# Reading a minibinder's interface with a tail assembly chaperone

The target was a tail assembly chaperone. Its binding site combined hydrophobic side chains from helices, strands and loops with polar residues, including those near the C-terminus.

Target sequence: MGSTMAAPKKPQDHKPKSPKAEKIKISIGEGDDAREVEGFRITVNEITVEVEKDALNDWEFLEDVADLQNGDGAKSVSMSRRLFGDQYNTVKENFRDEKTGRVSSADFQEFVQAVLEAVPNS

Starting minibinder, 69 residues: GKTLPEILAEESETFLRNAFKRGETASFVSFFAAAIVFYLKTQDGNYSAEIKEIRKLAREAVRAIRKAQ

Folding the sequences together gives this model.
């Protein structure tokens, strides 16, 4: 369905400069296969993502870490895809320069870092 | 004996101690540390000490890298 709430007014007096995070349940799957998993709703610079708690609880994340330590910096992209899952392409588009069509690597990496840092302690 | 998060934390600390002389950038060091901290925060168990050390080592590495530039 579209919205779960009426068209709310944004609080215009308070512009968060720090990331915000809240614990949520995330629905995965459809129909009878739907299930809920733990995650976080994180907002950085007015961009909101939902990140599963277990997004990096993955043997392939450990492989990415090893590859990064051995100089394969491209594995930071693999980590970002793992972190955002199906949201990855939508999130990335926030950082596309309208004139050049290029995605700012610096701005996207800074955003991903801020998301990673926003997670509260378990 | 060691858990996988403990092993990862130790390897990450070693990497961070050597990041400056390996020629890593400040932005990469910060990103790497953030990813490890996220992983550790989301594991069962208490890895607060490891998180604190990783953050400390990342700050030290970033400072050294920026001072050399």
């Amino acid at each position: 369905m579209g919205s779960t709430m009426a068209a709310p007014k944004k609080p215009q007096d308070h512009k968060p400069k720090s990331p915000k995070a809240e614990k949520i349940k995330i629905s995965i799957g459809e129909g009878d296969d739907a299930r809920e998993v733990e995650g976080f709703r994180i907002t950085v610079n007015e961009i909101t993502v939902e990140v599963e708690k277990d997004a990096l609880n993955d043997w392939e994340f450990l492989e990415d870490v090893a590859d990064l330590q051995n100089g394969d910096g491209a594995k930071s992209v693999s980590m970002s895809r793992r972190l955002f899952g199906d949201q990855y392409n939508t999130v990335k588009e926030n950082f596309r320069d309208e004139k050049t069509g290029r995605v700012s690597s610096a701005d996207f990496q800074e955003f991903v870092q801020a998301v990673l840092e926003a997670v509260p302690n378990s | 004996g060691k858990t996988l998060p403990e092993i990862l934390a130790e390897e990450s600390e070693t990497f961070l101690r050597n990041a400056f002389k390996r020629g890593e950038t400040a932005s990469f060091v910060s990103f790497f540390a953030a990813a490890i901290v996220f992983y550790l925060k989301t594991q069962d168990g208490n890895y607060s000490a490891e998180i604190k050390e990783i953050r400390k080592l990342a700050r030290e590495a970033v400072r050294a890298i920026r001072k050399a530039q």

All structures and binding effects described here were computed rather than measured. Each design was built on and compared with the best so far, called the template. Substitutions always refer to the binder.

## The main face of helix 2

The first design was R22->I/I36->K. Binder R22 had hydrogen-bonded to the backbone of target Q69, and binder I36 had rested against target V65. Grafting the pair onto the template greatly loosened its predicted grip. No reliable bound arrangement emerged; a charge beside valine may have been costly, as may the missing hydrogen bond.

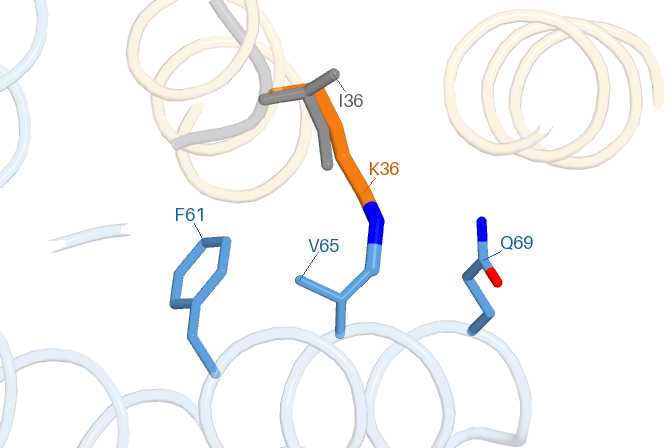
I36->K with target F61, V65 and Q69, the old side chain gray, the new one orange and target residues blue. Only one of the repeated predictions is pictured each time, with dashes for its possible hydrogen bonds; the text counts only contacts that most of the models share.

Next came L4->H/A34->G/F38->A. Binder L4 had grazed target W59, binder A34 had met target L116 and E117, and binder F38 had nestled among target V51, L56, L83, L116 and V119. With these substitutions, the binder was predicted to bind far worse. Its placement became uncertain, plausibly because removing the ring emptied a hydrophobic pocket while glycine weakened the helix.

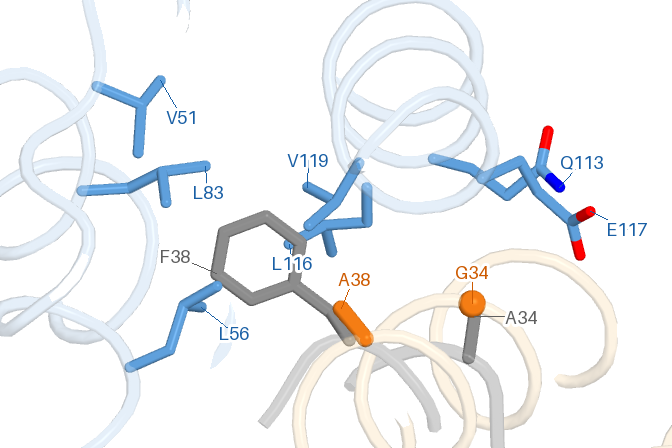
F38->A and A34->G with target V51, L56, L83, L116, E117 and V119.

A34->E/A35->S/Y39->L changed that alanine again, along with binder A35, which had brushed target L56, F61, M79 and L116, and binder Y39, which had leaned on target F61 and L62. Expected binding was much weaker than the template's. The new serine met target F61, and the leucine target N57 and F61. The glutamate lay near target E117, suggesting charge repulsion.

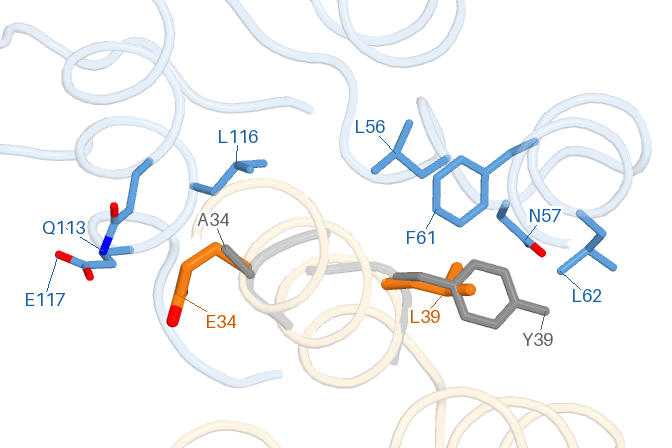
A34->E and Y39->L with target N57, F61, L62 and E117.

R22->N/A34->V replaced the arginine bonded to target Q69 and the alanine beside target L116 and E117. Per the model, this probably impaired recognition. The asparagine found no lasting partner, the valine also reached target Q113, and binder Y39 left target L62. Valine's branched shape suits helices poorly and may have contributed.

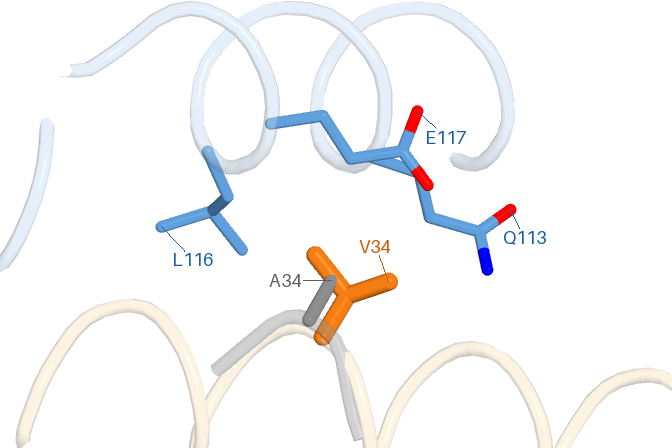
A34->V with target Q113, L116 and E117.

## The helix 1 flank

In E11->L/F15->Y/S30->H, the original glutamate had grazed target Q69, the phenylalanine had packed against it, and the serine had skimmed target Q113. Adding these substitutions sharply loosened the modelled grip. The tyrosine kept its packing, and the leucine's backbone bonded to target Q69. However, binder F32 left target Q69 and binder K41 lost its backbone bond to target S122, perhaps reflecting a shifted helix 2.

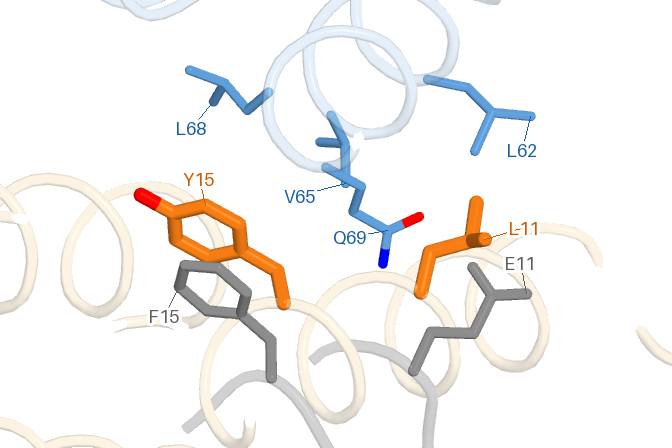
F15->Y and E11->L with target L62, V65, L68 and Q69.

L4->Q/E24->L replaced a leucine just touching target W59 and a loop glutamate without a steady target partner. With both changes, the binder was predicted to bind better, and this became the template. Binder Q4 packed against target L62, a possible source of the gain. Binder L24 made no lasting contact, but its contribution could not be separated.

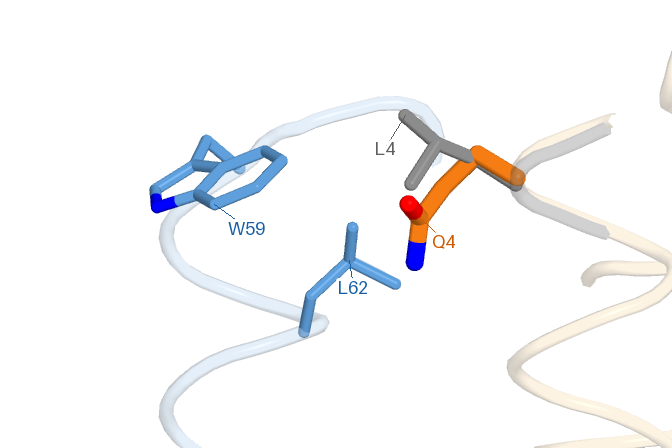
L4->Q with target W59 and L62.

## Along the target's last helix and tail

F28->T/A34->S/K41->R followed. Binder F28 had rested on target L68, binder A34 on target L116 and E117, and binder K41 on target V119, also bonding to its backbone. Expected binding was stronger than the template's, and all three were carried forward.

Binder S34 kept the packing and hydrogen-bonded to target Q113 and E117. Binder R41 bonded to the backbone of target E117 and V119, and to target N121 and S122. Binder S27 and S30 gained bonds to target Q109 and Q113, respectively. This network probably outweighed lost packing, as binder T28 only grazed target L68 and G73.

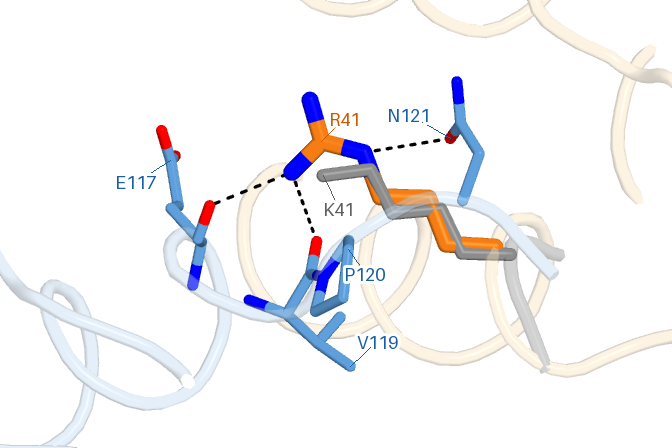
K41->R with target E117, V119, P120 and N121.

The next design was T28->V/S30->P/T42->I/E53->K. Binder T28 had brushed target L68 and G73, binder S30 had bonded to target Q113, and binder T42 had met target K53; binder E53 had no steady partner. The model indicated severely impaired recognition. The isoleucine additionally reached target N57, but the serine bonds to target Q109 and Q113 disappeared. Proline, lacking both a hydroxyl and a backbone NH, probably disturbed this stretch of helix.

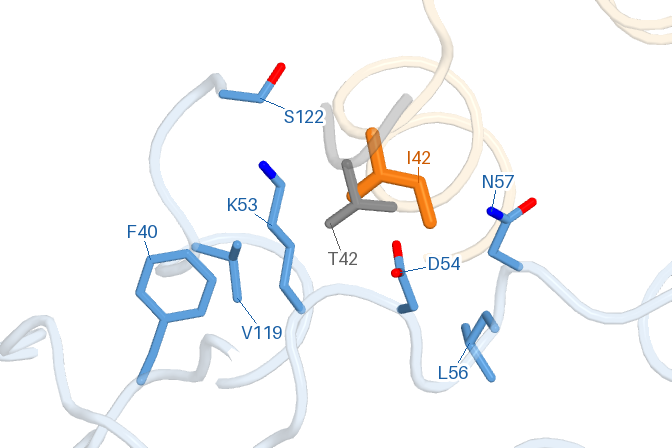
T42->I with nearby target residues including K53, L56 and N57.

## The interface and its outskirts

T14->E/K52->R changed two residues with no consistent target contact. Grafting them onto the template left its predicted grip about the same, and they were not kept. Neither replacement engaged the target, which likely explained the indifference.

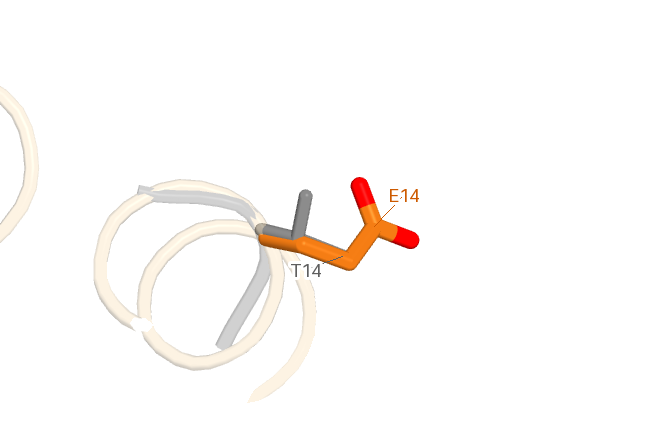
T14->E, with no target residue close enough to draw.

In S12->Q/S34->Y/I36->F, binder S12 had skimmed target Q69, binder S34 had bonded to target Q113 and E117, and binder I36 had rested on target V65. So altered, the binder was predicted to bind far worse. The glutamine bonded to target Q69 and the phenylalanine met target F61, but binder positions 30 and 34 lost their hydrogen bonds. Tyrosine was plausibly too bulky to preserve that network.

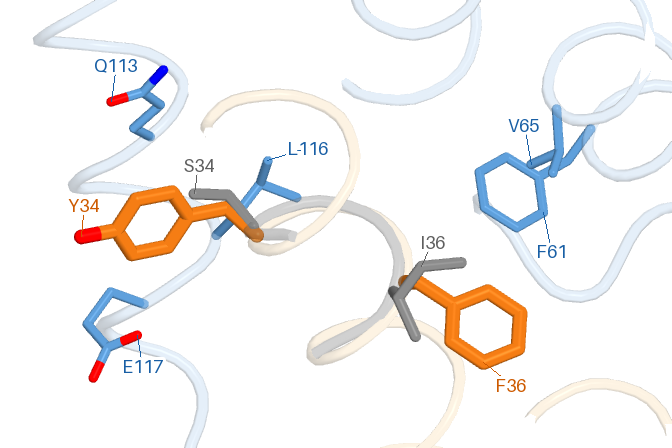
S34->Y and I36->F with target F61, V65, Q113, L116 and E117.

T14->E/F20->P altered two helix 1 residues lacking steady target partners. Expected binding was on par with that of the template, which stayed in place. The new residues also remained off the interface, perhaps explaining why proline was tolerated here.

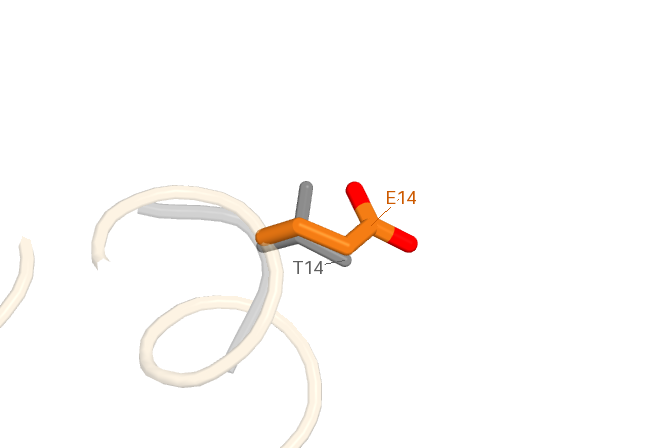
T14->E, with no target residue in drawing range.

T14->E/F20->P/R22->N/I51->V extended that pair. Of the old residues, only binder R22 had touched the target, by now just grazing its Q69. Per the model, the set probably enhanced recognition, and it became the template. No replacement made a steady target contact, so contacts did not explain the gain. The previous design pointed to R22->N, I51->V or both, possibly acting with the other two.

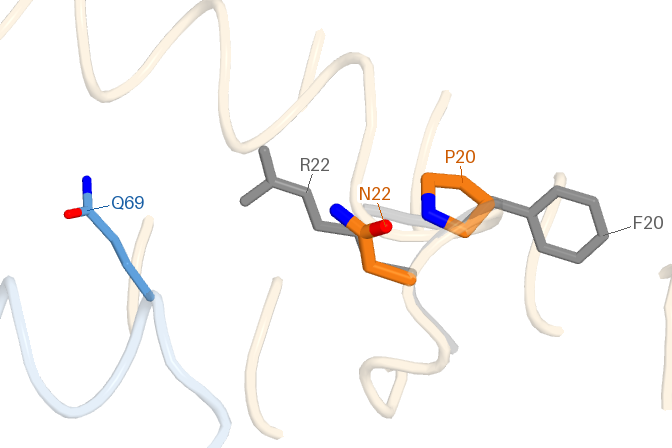
R22->N and F20->P with target Q69.

In L24->I/I36->M, the leucine had brushed target L68 and G71, and the isoleucine had packed against target V65. Introducing both left the modelled grip essentially unchanged, and neither was retained. Binder I24 skimmed target G71, and binder M36 target F61 and V65. New packing of binder V37 against target E117 may have offset the lighter contacts.

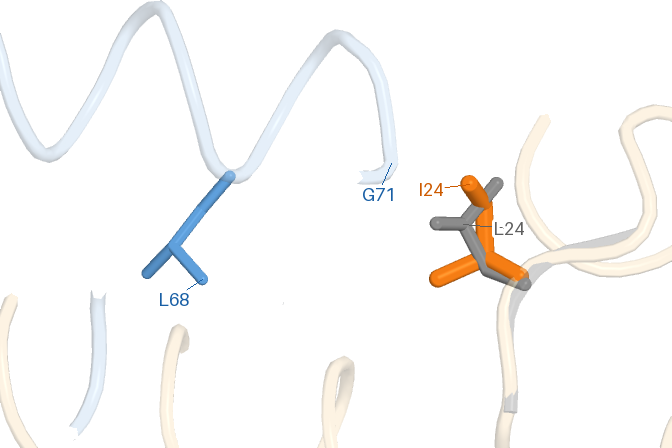
L24->I with target L68 and G71.

## The aromatic patch and its polar edge

Next was L24->N/S30->L/F32->R/A35->Q. Binder L24 had grazed target L68 and G71, and binder S30 had bonded to target Q113. Binder F32 had covered target V65, L68 and Q69, while binder A35 had met target F61. With these changes, predicted binding was far worse, and no dependable complex emerged. Putting polar groups against hydrophobic surface while removing a bonding hydroxyl was a likely cause.

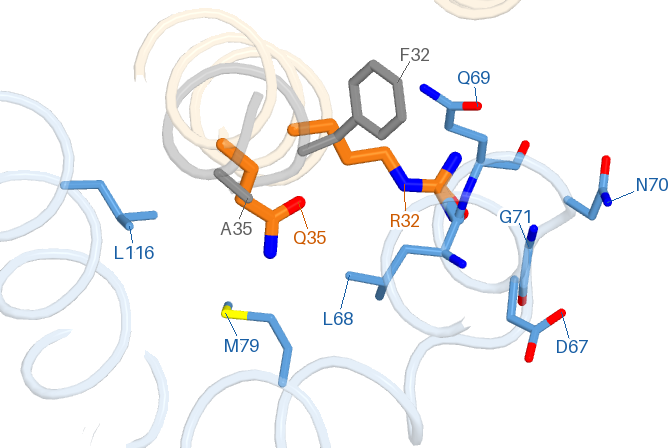
F32->R and A35->Q with target L68, Q69, M79 and L116.

S34->D/R55->Q replaced the serine bonded to target Q113 and E117 and a helix 3 arginine salt-bridged to target E117. Expected binding was weaker than the template's. The aspartate still bonded to target Q113 but sat near target E117, and the glutamine made no steady contact. Exchanging attraction for repulsion probably outweighed packing gained elsewhere.

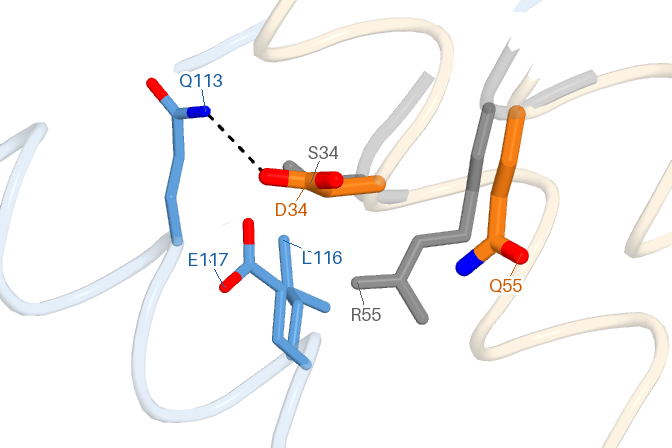
S34->D and R55->Q with target Q113, L116 and E117.

In F31->T/F38->Y/Y39->F/R55->N, binder F31 had packed among target S76, M79, Q109, V112, Q113 and L116. Binder F38 had filled its hydrophobic pocket, binder Y39 had met target F61, and binder R55 had paired with target E117. The model indicated greatly impaired recognition and could not place the binder reliably. Losing a ring, burying a hydroxyl and removing the salt bridge could each have contributed.

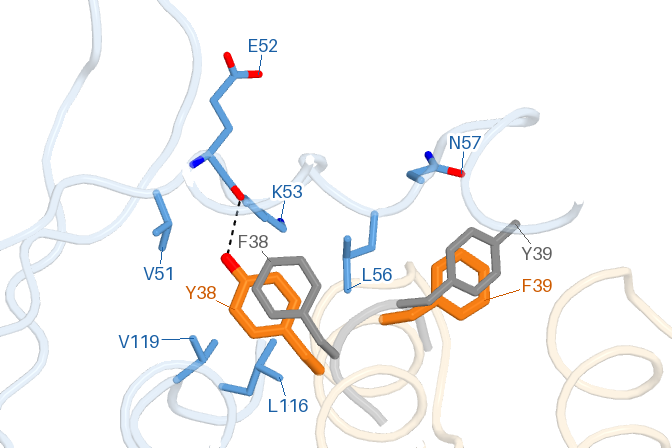
F38->Y and Y39->F with target V51, L56, N57, L116 and V119.

## The whole interface

The best design came from T14->E/F20->P/R22->N/I51->V and also carried L4->Q/E24->L and F28->T/A34->S/K41->R. It was predicted to bind far better than the starting minibinder, with a confidently modelled interface.

Final sequence: GKTQPEILAEESEEFLRNAPKNGLTASTVSFFASAIVFYLRTQDGNYSAEVKEIRKLAREAVRAIRKAQ

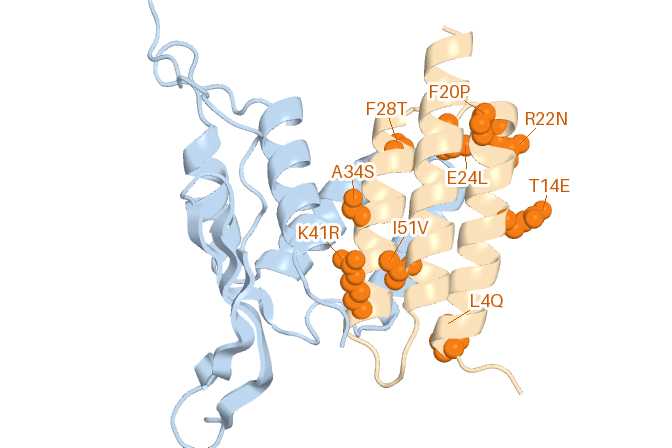
The final complex, with the target pale blue, the binder pale orange and side chains differing from the start as orange spheres.

The predictions favored a hydrophobic face on binder helix 2: phenylalanines at 31, 32 and 38, supported by A35, Y39 and a nonpolar, nonaromatic residue at 36. Beside it, they favored small hydrogen-bonding serines at binder positions 27, 30 and 34, a long arginine at 41 reaching the target's tail, and a positive charge at 55 facing target E117.

Designs fared worse in the predictions when they stripped rings from the hydrophobic core, added charge to it, put proline at binder position 30, or placed acidic or bulkier residues at 34. Because substitutions always came in groups, these preferences for individual positions remained inferences.